The starting design is an 84-residue minibinder that lays two helices against its target, a sigma-70 family RNA polymerase sigma factor.

Target sequence: MENLKETNNLIADYYIQHYDELLAFVCRHSLSQETSEDIVQNVFLRILSIGKMITAITLPSLVYTVARNLIYDYWRHLRYVEEYEHYLAWQGCQSSPASVYSINEIGEILERGIARLSDKHQHIYRMSLYEGLQVSEISQTLNMNYKSVENRLGIARKEVRQYMRRMLVS

Starting design: MTKEDFIGVLEQFRAVSLRAVDEPRVVSEDDSVALLLVARYYFVVLSDLMEDILTEEDKEELARIYENIVAQIKERFAEKKRRQ

Backbone model:
Amino acid sequence: MENLKETNNLIADYYIQHYDELLAFVCRHSLSQETSEDIVQNVFLRILSIGKMITAITLPSLVYTVARNLIYDYWRHLRYVEEYEHYLAWQGCQSSPASVYSINEIGEILERGIARLSDKHQHIYRMSLYEGLQVSEISQTLNMNYKSVENRLGIARKEVRQYMRRMLVS
Amino acid sequence: MTKEDFIGVLEQFRAVSLRAVDEPRVVSEDDSVALLLVARYYFVVLSDLMEDILTEEDKEELARIYENIVAQIKERFAEKKRRQ
Repeated sequence: MENLKETNNLIADYYIQHYDELLAFVCRHSLSQETSEDIVQNVFLRILSIGKMITAITLPSLVYTVARNLIYDYWRHLRYVEEYEHYLAWQGCQSSPASVYSINEIGEILERGIARLSDKHQHIYRMSLYEGLQVSEISQTLNMNYKSVENRLGIARKEVRQYMRRMLVS
Repeated sequence: MTKEDFIGVLEQFRAVSLRAVDEPRVVSEDDSVALLLVARYYFVVLSDLMEDILTEEDKEELARIYENIVAQIKERFAEKKRRQ
């Protein structure tokens, strides 16, 4: 009880102090102000529901991890709704040249492949993929040597590619 | 996965995206940009997946298909705004 209350106070203080910074981060993913505000609110609701011991040192990392996942889930959810409607229509229409693979299957396999990476490789890969950042921009953002970022991105791409090839080949 | 499979996924995305732009609740430029970001995401991932399989000619063809899809999404949204 007392530890959970202290954790919730830490989370609330972080929210108050860093709301605008997190909102700007979410908005840079080309989301509307309204959608970005909803995502930021859901970040904190999800963190409050975790029930783990969270420290002032680990909280910022957790916040941005949850935010990135909710941004990605928002775009995937929009795609899911539209794909269901179109999938049903396609059952009665002409087939596409590559009807074997659905967008949802590829997206799920990709996320599983990314999740198998180490935390550092996963972080760098998601920055490249989601934010479209070049190696130099990732290097500056993470304060890492350019060559180290380049090497880690290469490893991440190779591992994800190998996983996806295995999962998409019958 | 073949080049034809890649094209099929891109066509699937085109259909989904054009339908999404037409939805009454898609009224902001941010909604259309989000669709374009997801399109780029899939193009980049699939291009990387098939890098060793595709010829340079194939890669150029796929890039043209992708660029055409992006242009269609943008034009469909611009048309929607003009009708408002």

On the binder's first helix, Asp5, Val9, Gln12 and Phe13 meet the target stretch from Tyr101 to Ile106. On the second, Tyr41, Tyr42, Val44, Val45 and Leu46 cover a hydrophobic surface that includes target Ile103, Ile106, Leu110, Leu129 and Met164. Further along, binder Asp48, Glu51 and Asp52 form salt bridges with target Arg161 or Arg165.

All structures and binding outcomes here are computed by a model rather than measured. Each variant is made from, and compared with, the working design, meaning the best one so far.

Q: What does V44A, in the binder's second helix, do to the starting design?

A: Predicted affinity is lower, and Val44 stays. Valine rests against target Leu129, and the shorter alanine may leave that leucine less well covered. The model cannot place the variant reliably, so its new contacts are unknown.

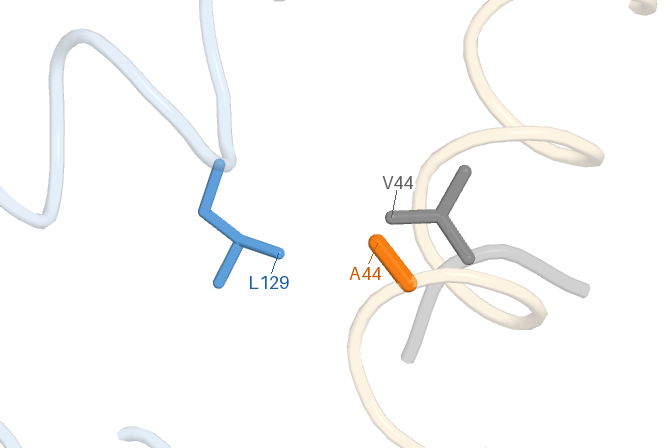
V44A is shown beside target Leu129, with the old side chain in gray, the new one in orange and target residues in blue. Throughout, dashed lines are the polar contacts of just the one model drawn; the text follows the consensus of the predictions, so the two can differ.

Q: How does F13L, in the first helix, fare?

A: It ranks better and becomes the working design. Binder Phe13 lies against target Ile103, whereas Leu13 only grazes it, and the binder shifts. A smaller hydrophobic side chain may let the helix settle more comfortably, though the reduced contact does not itself explain the gain.

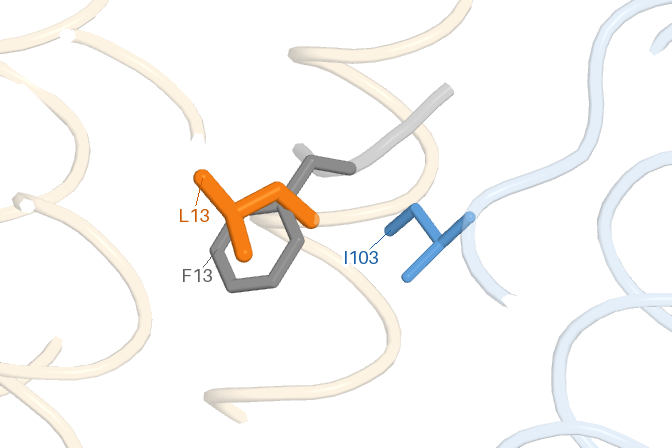
F13L is shown next to target Ile103.

Q: What follows from combining Q12E in the first helix, V26F in the connecting loop, and V38K and L49V in the second helix?

A: Predicted affinity is higher, and all four mutations carry forward. Binder Glu12 keeps glutamine's hydrogen bond to the backbone of target Ile103 but lacks the one to Tyr101. Val49 meets target Met164 and Arg165 just as leucine does, while positions 26 and 38 have no consistent partner before or after.

As the binder repositions, Met1 gains a backbone hydrogen bond with target Leu168, and Ile53 reaches target Val169. Binder Arg40 and Val44 lose contacts with target Leu129, and Asp48 loses a salt bridge to target Arg157. No single mutation can take the credit.

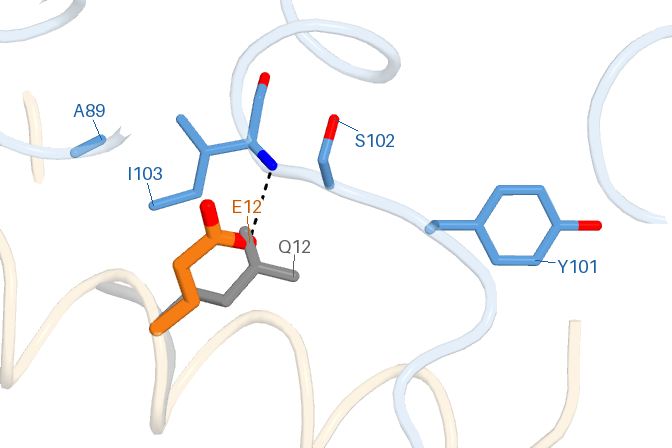
Q12E is shown near target Tyr101, Ser102 and Ile103, with the old binder overlaid on the new pose.

Q: Where does K38H, in the second helix, rank?

A: It ranks far worse, so Lys38 remains. Histidine is shorter and more rigid than lysine, and usually uncharged. The binder moves, but neither side chain holds a stable contact with the target, which leaves the drop unexplained.

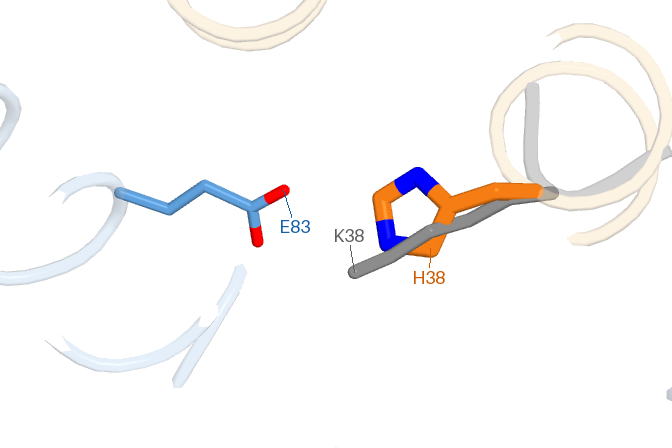
K38H is shown with target Glu83, the old binder overlaid on the new pose.

Q: What is the effect of E12Q in the first helix together with A34G in the second?

A: By the model, this variant is more likely to bind, and it becomes the working design. Binder Gln12 keeps the backbone bond to target Ile103, regains the one to Tyr101 and adds a hydrogen bond to Ser99. Its amide can both donate and accept hydrogen bonds, whereas charged glutamate only accepts, which plausibly suits this exposed stretch of backbone.

Binder Ala34 brushes target Leu78, and Gly34 lightly touches both Trp75 and Leu78. Elsewhere, binder Arg19 gains contact with target Tyr84, while Arg25 meets target Tyr80 and pairs with Glu83. The share owed to each mutation is unresolved.

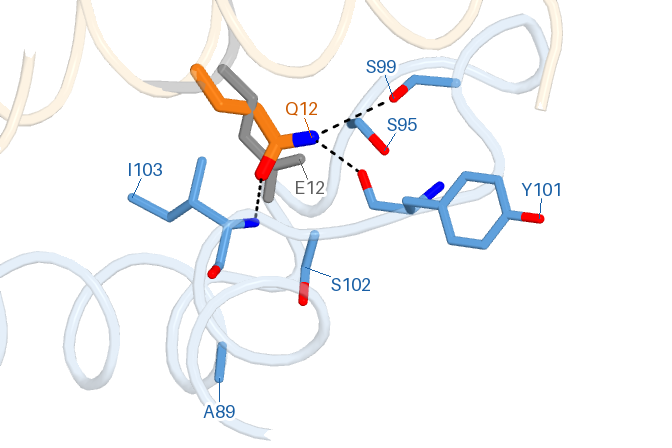
E12Q is shown among target Ser99, Tyr101, Ser102 and Ile103.

Q: How does the design respond to D5M in the first helix with D30T, G34V and L37M in the second?

A: Predicted affinity is much lower, and none of these is kept. Binder Asp30 hydrogen-bonds to target Ser32 and Thr35, whereas Thr30 merely skims Tyr74 and Leu78. The bulkier Val34 presses against target Leu78, Val81 and Glu82. Met5 retains target Val100 and Tyr101, and Met37 adds target Ser30 to leucine's partners, Trp75 and Glu131.

In the altered pose, binder Met1 loses target Tyr101 and its backbone bond to Leu168. The lost polar anchor at 30 and added bulk at 34 are both plausible causes.

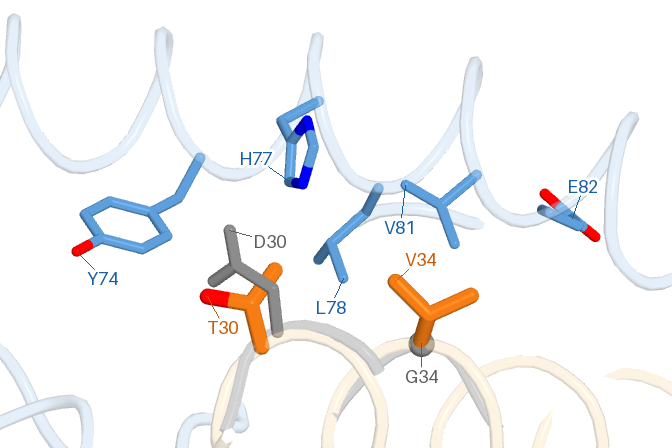
D30T and G34V are shown near target Tyr74, Leu78, Val81 and Glu82, with the old binder overlaid on the new pose.

Q: What happens with K38V, which restores the starting residue at this second-helix position?

A: The variant ranks worse, and lysine is retained. In the working design, binder Lys38 now lies along target Leu78 and Val81. Val38 meets Tyr84 instead, and as the binder shifts, its Arg19 leaves that tyrosine and its Val16 leaves target Ile103. Since histidine also ranks below lysine, a long, flexible, positively charged side chain appears to suit this position.

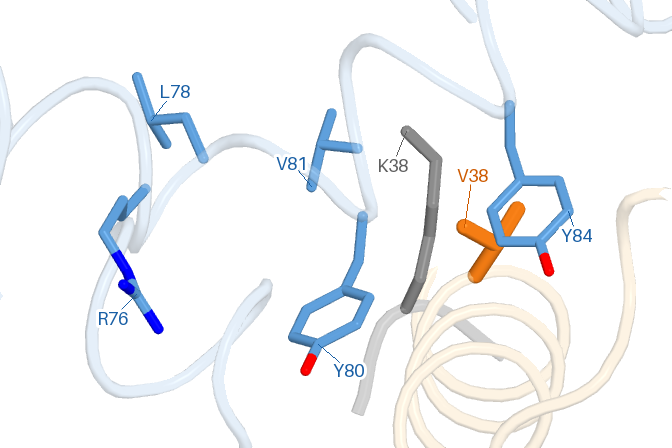
K38V is shown with target Leu78, Val81 and Tyr84.

Q: How do G34A and Y41R, both in the second helix, compare with the working design?

A: The model makes binding much less likely, and the pair is set aside. Binder Tyr41 sits against target Leu110, Leu129 and Tyr130, but Arg41 reaches only the last two. Ala34 lacks even glycine's glancing contacts, and binder Gln12 loses its bonds to the target backbone as the pose changes. A charged group probably fits this hydrophobic patch less well than an aromatic ring, although position 34 may contribute.

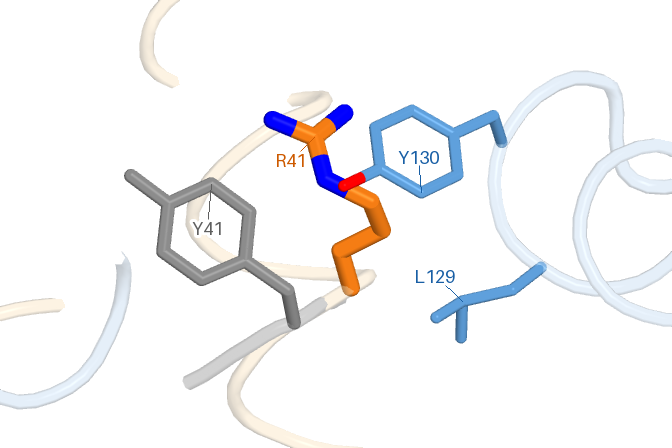
Y41R is shown beside target Leu129 and Tyr130, with the old binder overlaid on the new pose.

Q: What about Y41R paired with the loop mutation V27S?

A: This ranks far worse, leaving the working design unchanged. Position 27 has no lasting target contact as either valine or serine. Arg41 here touches the same target residues as tyrosine, yet the binder shifts and its Asp30 loses the hydrogen bonds to target Ser32. Y41R is never tested alone, but its presence in two large drops suggests that reaching the same neighbours cannot replace the ring's fit.

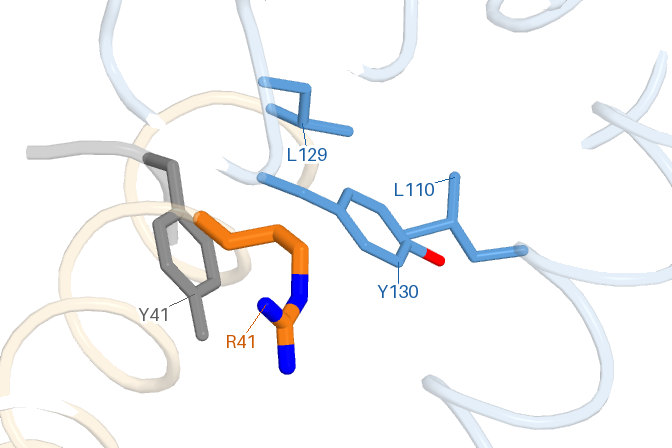
Y41R is shown against target Leu110, Leu129 and Tyr130.

Q: What comes of placing leucines in the first helix through D5L and Q12L?

A: Predicted affinity falls sharply, so neither is adopted. Binder Leu5 touches target Ala98 in place of aspartate's partners, Val100 and Tyr101. Leu12 contacts target Tyr84 and Ile103, but its hydrocarbon side chain cannot make glutamine's hydrogen bonds. The repositioned binder gains bonds to the backbone of target Tyr130 and Gly107, which apparently do not compensate.

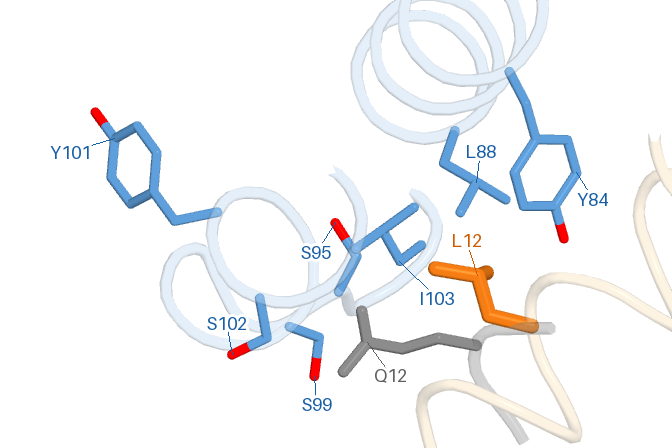
Q12L is shown among target Tyr84, Ser99, Tyr101 and Ile103.

Q: How does Q12L fare alongside L35I, L37W and R40T in the second helix?

A: The combination ranks far worse and is dropped. No dependable pose emerges, so only the old contacts offer clues. Q12L again removes the hydrogen-bonding amide, and tryptophan may crowd the place where binder Leu37 meets target Trp75 and Glu131. Binder Leu35 and Arg40 have only slight contacts to lose.

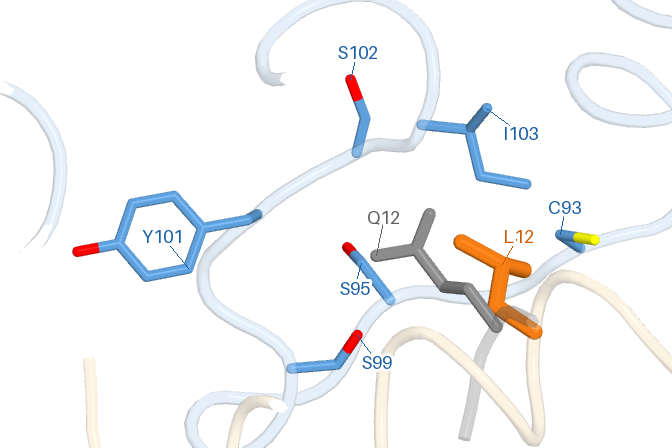
Q12L is shown with target Ser99, Tyr101, Ser102 and Ile103.

Q: What does D30L, near the start of the second helix, do on its own?

A: Predicted affinity is lower, and Asp30 stays. Leucine finds packing against target Thr35, Ile39 and Tyr74 but gives up aspartate's hydrogen bonds to Ser32 and Thr35. The salt bridge from binder Arg25 to target Glu83 also disappears. These target hydroxyl groups seem better served by a carboxylate, in keeping with the earlier Thr30 variant, which also lacks the bonds.

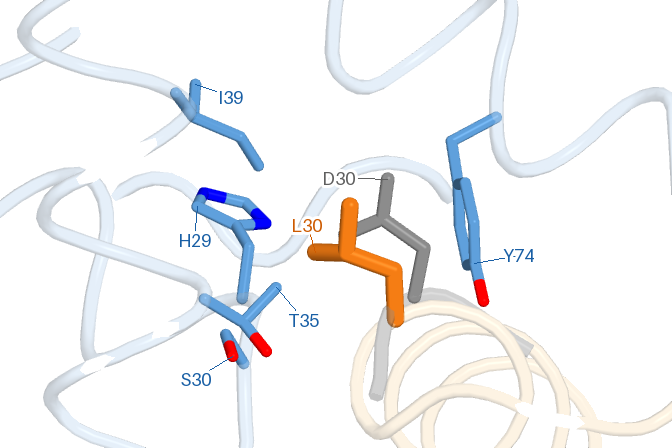
D30L is shown near target Thr35, Ile39 and Tyr74, with the old binder overlaid on the new pose.

Q: Where does M1I, at the binder's amino terminus, rank?

A: It ranks far worse, and Met1 is kept. Both side chains touch target Tyr101 and Leu168, and the backbone bond to Leu168 survives, so the local contacts do not account for the result. The pose changes, however, separating binder Val16, Arg19 and Arg25 from target Ile103, Tyr84 and Tyr80, respectively. Branched isoleucine may seat the helix differently from flexible methionine.

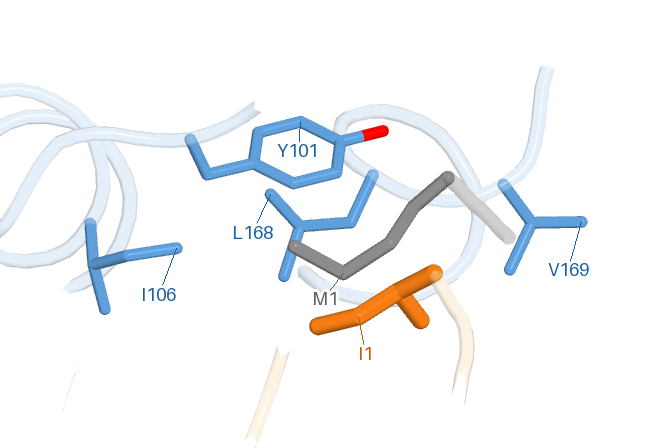
M1I is shown among target Tyr101, Ile106, Leu168 and Val169.

Q: What is the result of M1L at the terminus, E23A in the loop, and L35R and D52N in the second helix?

A: Binding is much less likely by the model, and the working design stands. The variant's placement is uncertain. D52N removes the charge that pairs with target Arg165, M1L reshapes a side chain lying against target Tyr101 and Leu168, and L35R introduces charge near target Leu78 and Val81. Any of these could matter, while binder Glu23 has no regular target partner.

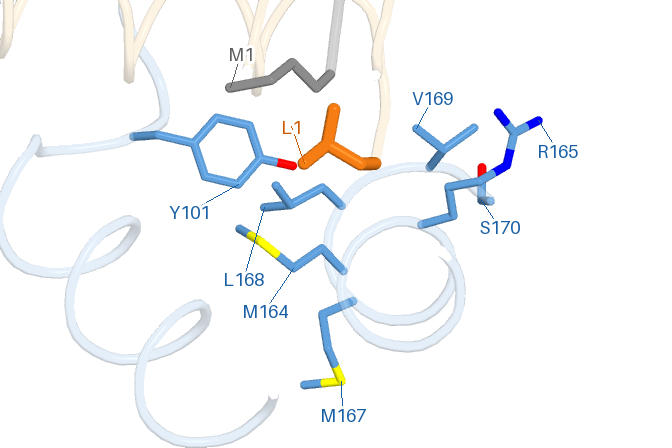
M1L is shown near target Tyr101 and Leu168, with the variant overlaid on the earlier design's pose.

Q: How do Q12F and V16W in the first helix perform with D48S and D52N in the second?

A: Together they rank far worse and are not carried forward. The model finds no convincing arrangement for the complex. Phenylalanine lacks the amide of binder Gln12, and tryptophan may be too large where Val16 fits against target Val81, Tyr84 and Ile103. The other two mutations remove the charges that pair with target Arg161 and Arg165. These possible costs cannot be separated.

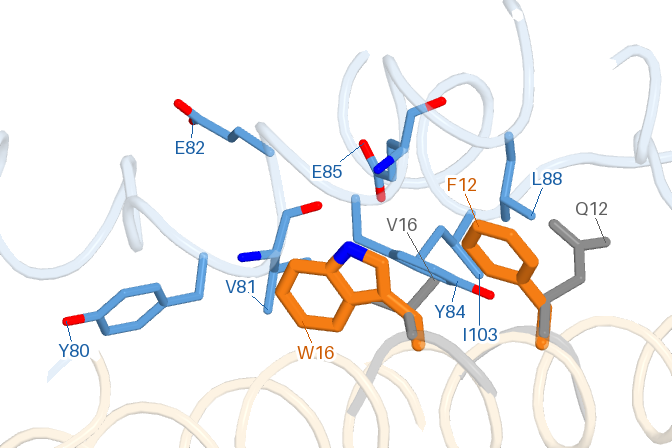
Q12F and V16W are shown near target Val81, Tyr84 and Ile103, with the variant overlaid on the earlier design's pose.

Q: What happens when D5T and A20I in the first helix join D31N and V49N in the second?

A: Predicted affinity is far lower, and all four are discarded. Without a trustworthy pose, any explanation is tentative. Asn49 puts a polar amide where valine meets target Met164 and Arg165, and Asn31 cannot keep aspartate's salt bridge to target Arg79. Binder Asp5 and Ala20, which lie against target Tyr101 and Tyr80 respectively, also change shape.

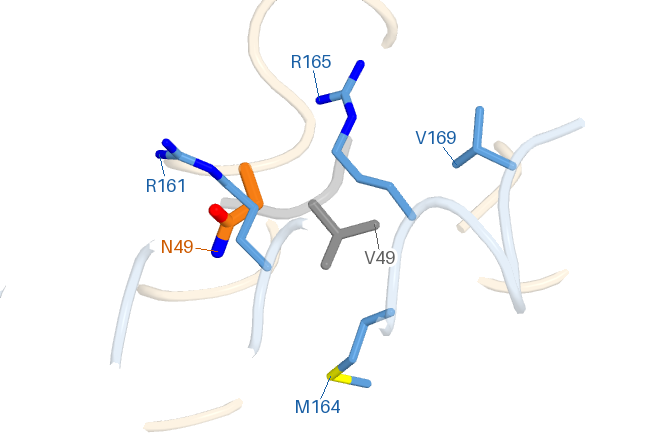
V49N is shown near target Arg161, Met164, Arg165 and Val169, with the variant overlaid on the earlier design's pose.

Q: How does D5Y alone, in the first helix, affect the design?

A: It ranks far worse, so Asp5 remains. Aspartate lies against target Val100 and Tyr101, while tyrosine keeps only Val100. The binder shifts, and its Met1 loses both target Tyr101 and the backbone bond to Leu168. A small acidic residue may help seat this end of the helix, consistent with the mixed variants carrying methionine, leucine or threonine here.

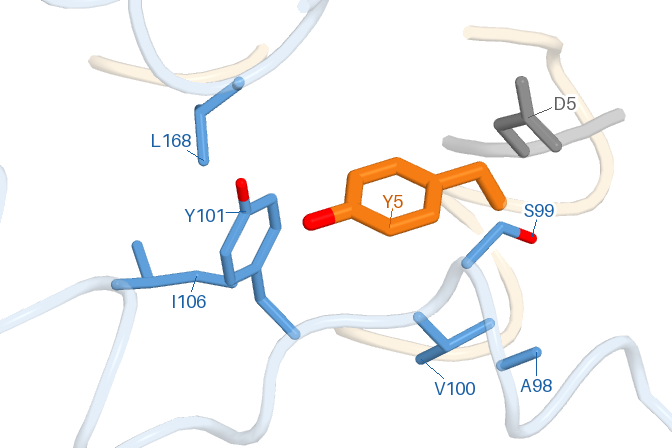
D5Y is shown with target Val100, Tyr101 and Leu168.

The best design overall is the one reached with E12Q and A34G, and it ranks far better than the start. It carries F13L, V26F, A34G, V38K and L49V, with position 12 back at glutamine, and its interface is predicted with confidence.

Final design: MTKEDFIGVLEQLRAVSLRAVDEPRFVSEDDSVGLLLKARYYFVVLSDVMEDILTEEDKEELARIYENIVAQIKERFAEKKRRQ

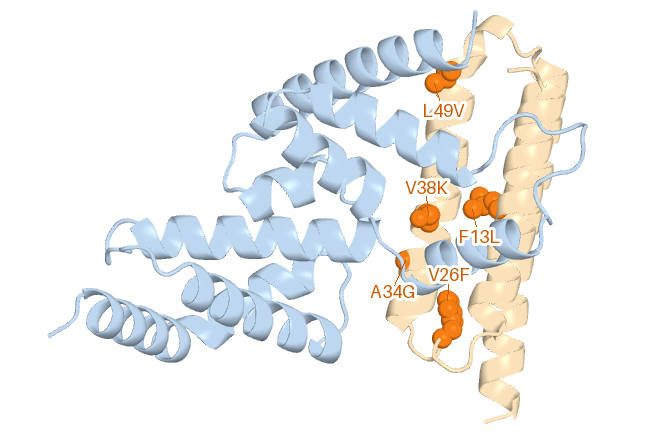
The whole final complex is shown with the target in pale blue, the binder in pale orange and the side chains that differ from the start as orange spheres.

Against this target, the predictions favor a hydrophobic face on the binder's second helix, with Tyr41, Tyr42, Val45 and Leu46 covering target Ile103, Ile106, Leu110 and Leu129, and nonpolar Val49 beside target Met164. Acidic residues flank that face: binder Asp30 bonds to target Ser32 and Thr35, while Asp31, Asp48 and Asp52 pair with target Arg79, Arg161 and Arg165. Toward the amino terminus, the model prefers flexible Met1, compact Asp5 and a Gln12 amide that bonds to the target backbone.

Single mutations support Met1, Asp5, Leu13, Asp30, the long side chain of Lys38 and, in the starting design, Val44. Combined mutations suggest, less firmly, avoiding positive charge at 41, hydrophobic residues at 12, extra bulk at 16 or 34, and loss of the acids facing the target's arginines. Even a conservative swap deserves caution, since it can keep its own contacts while shifting the predicted pose away from others.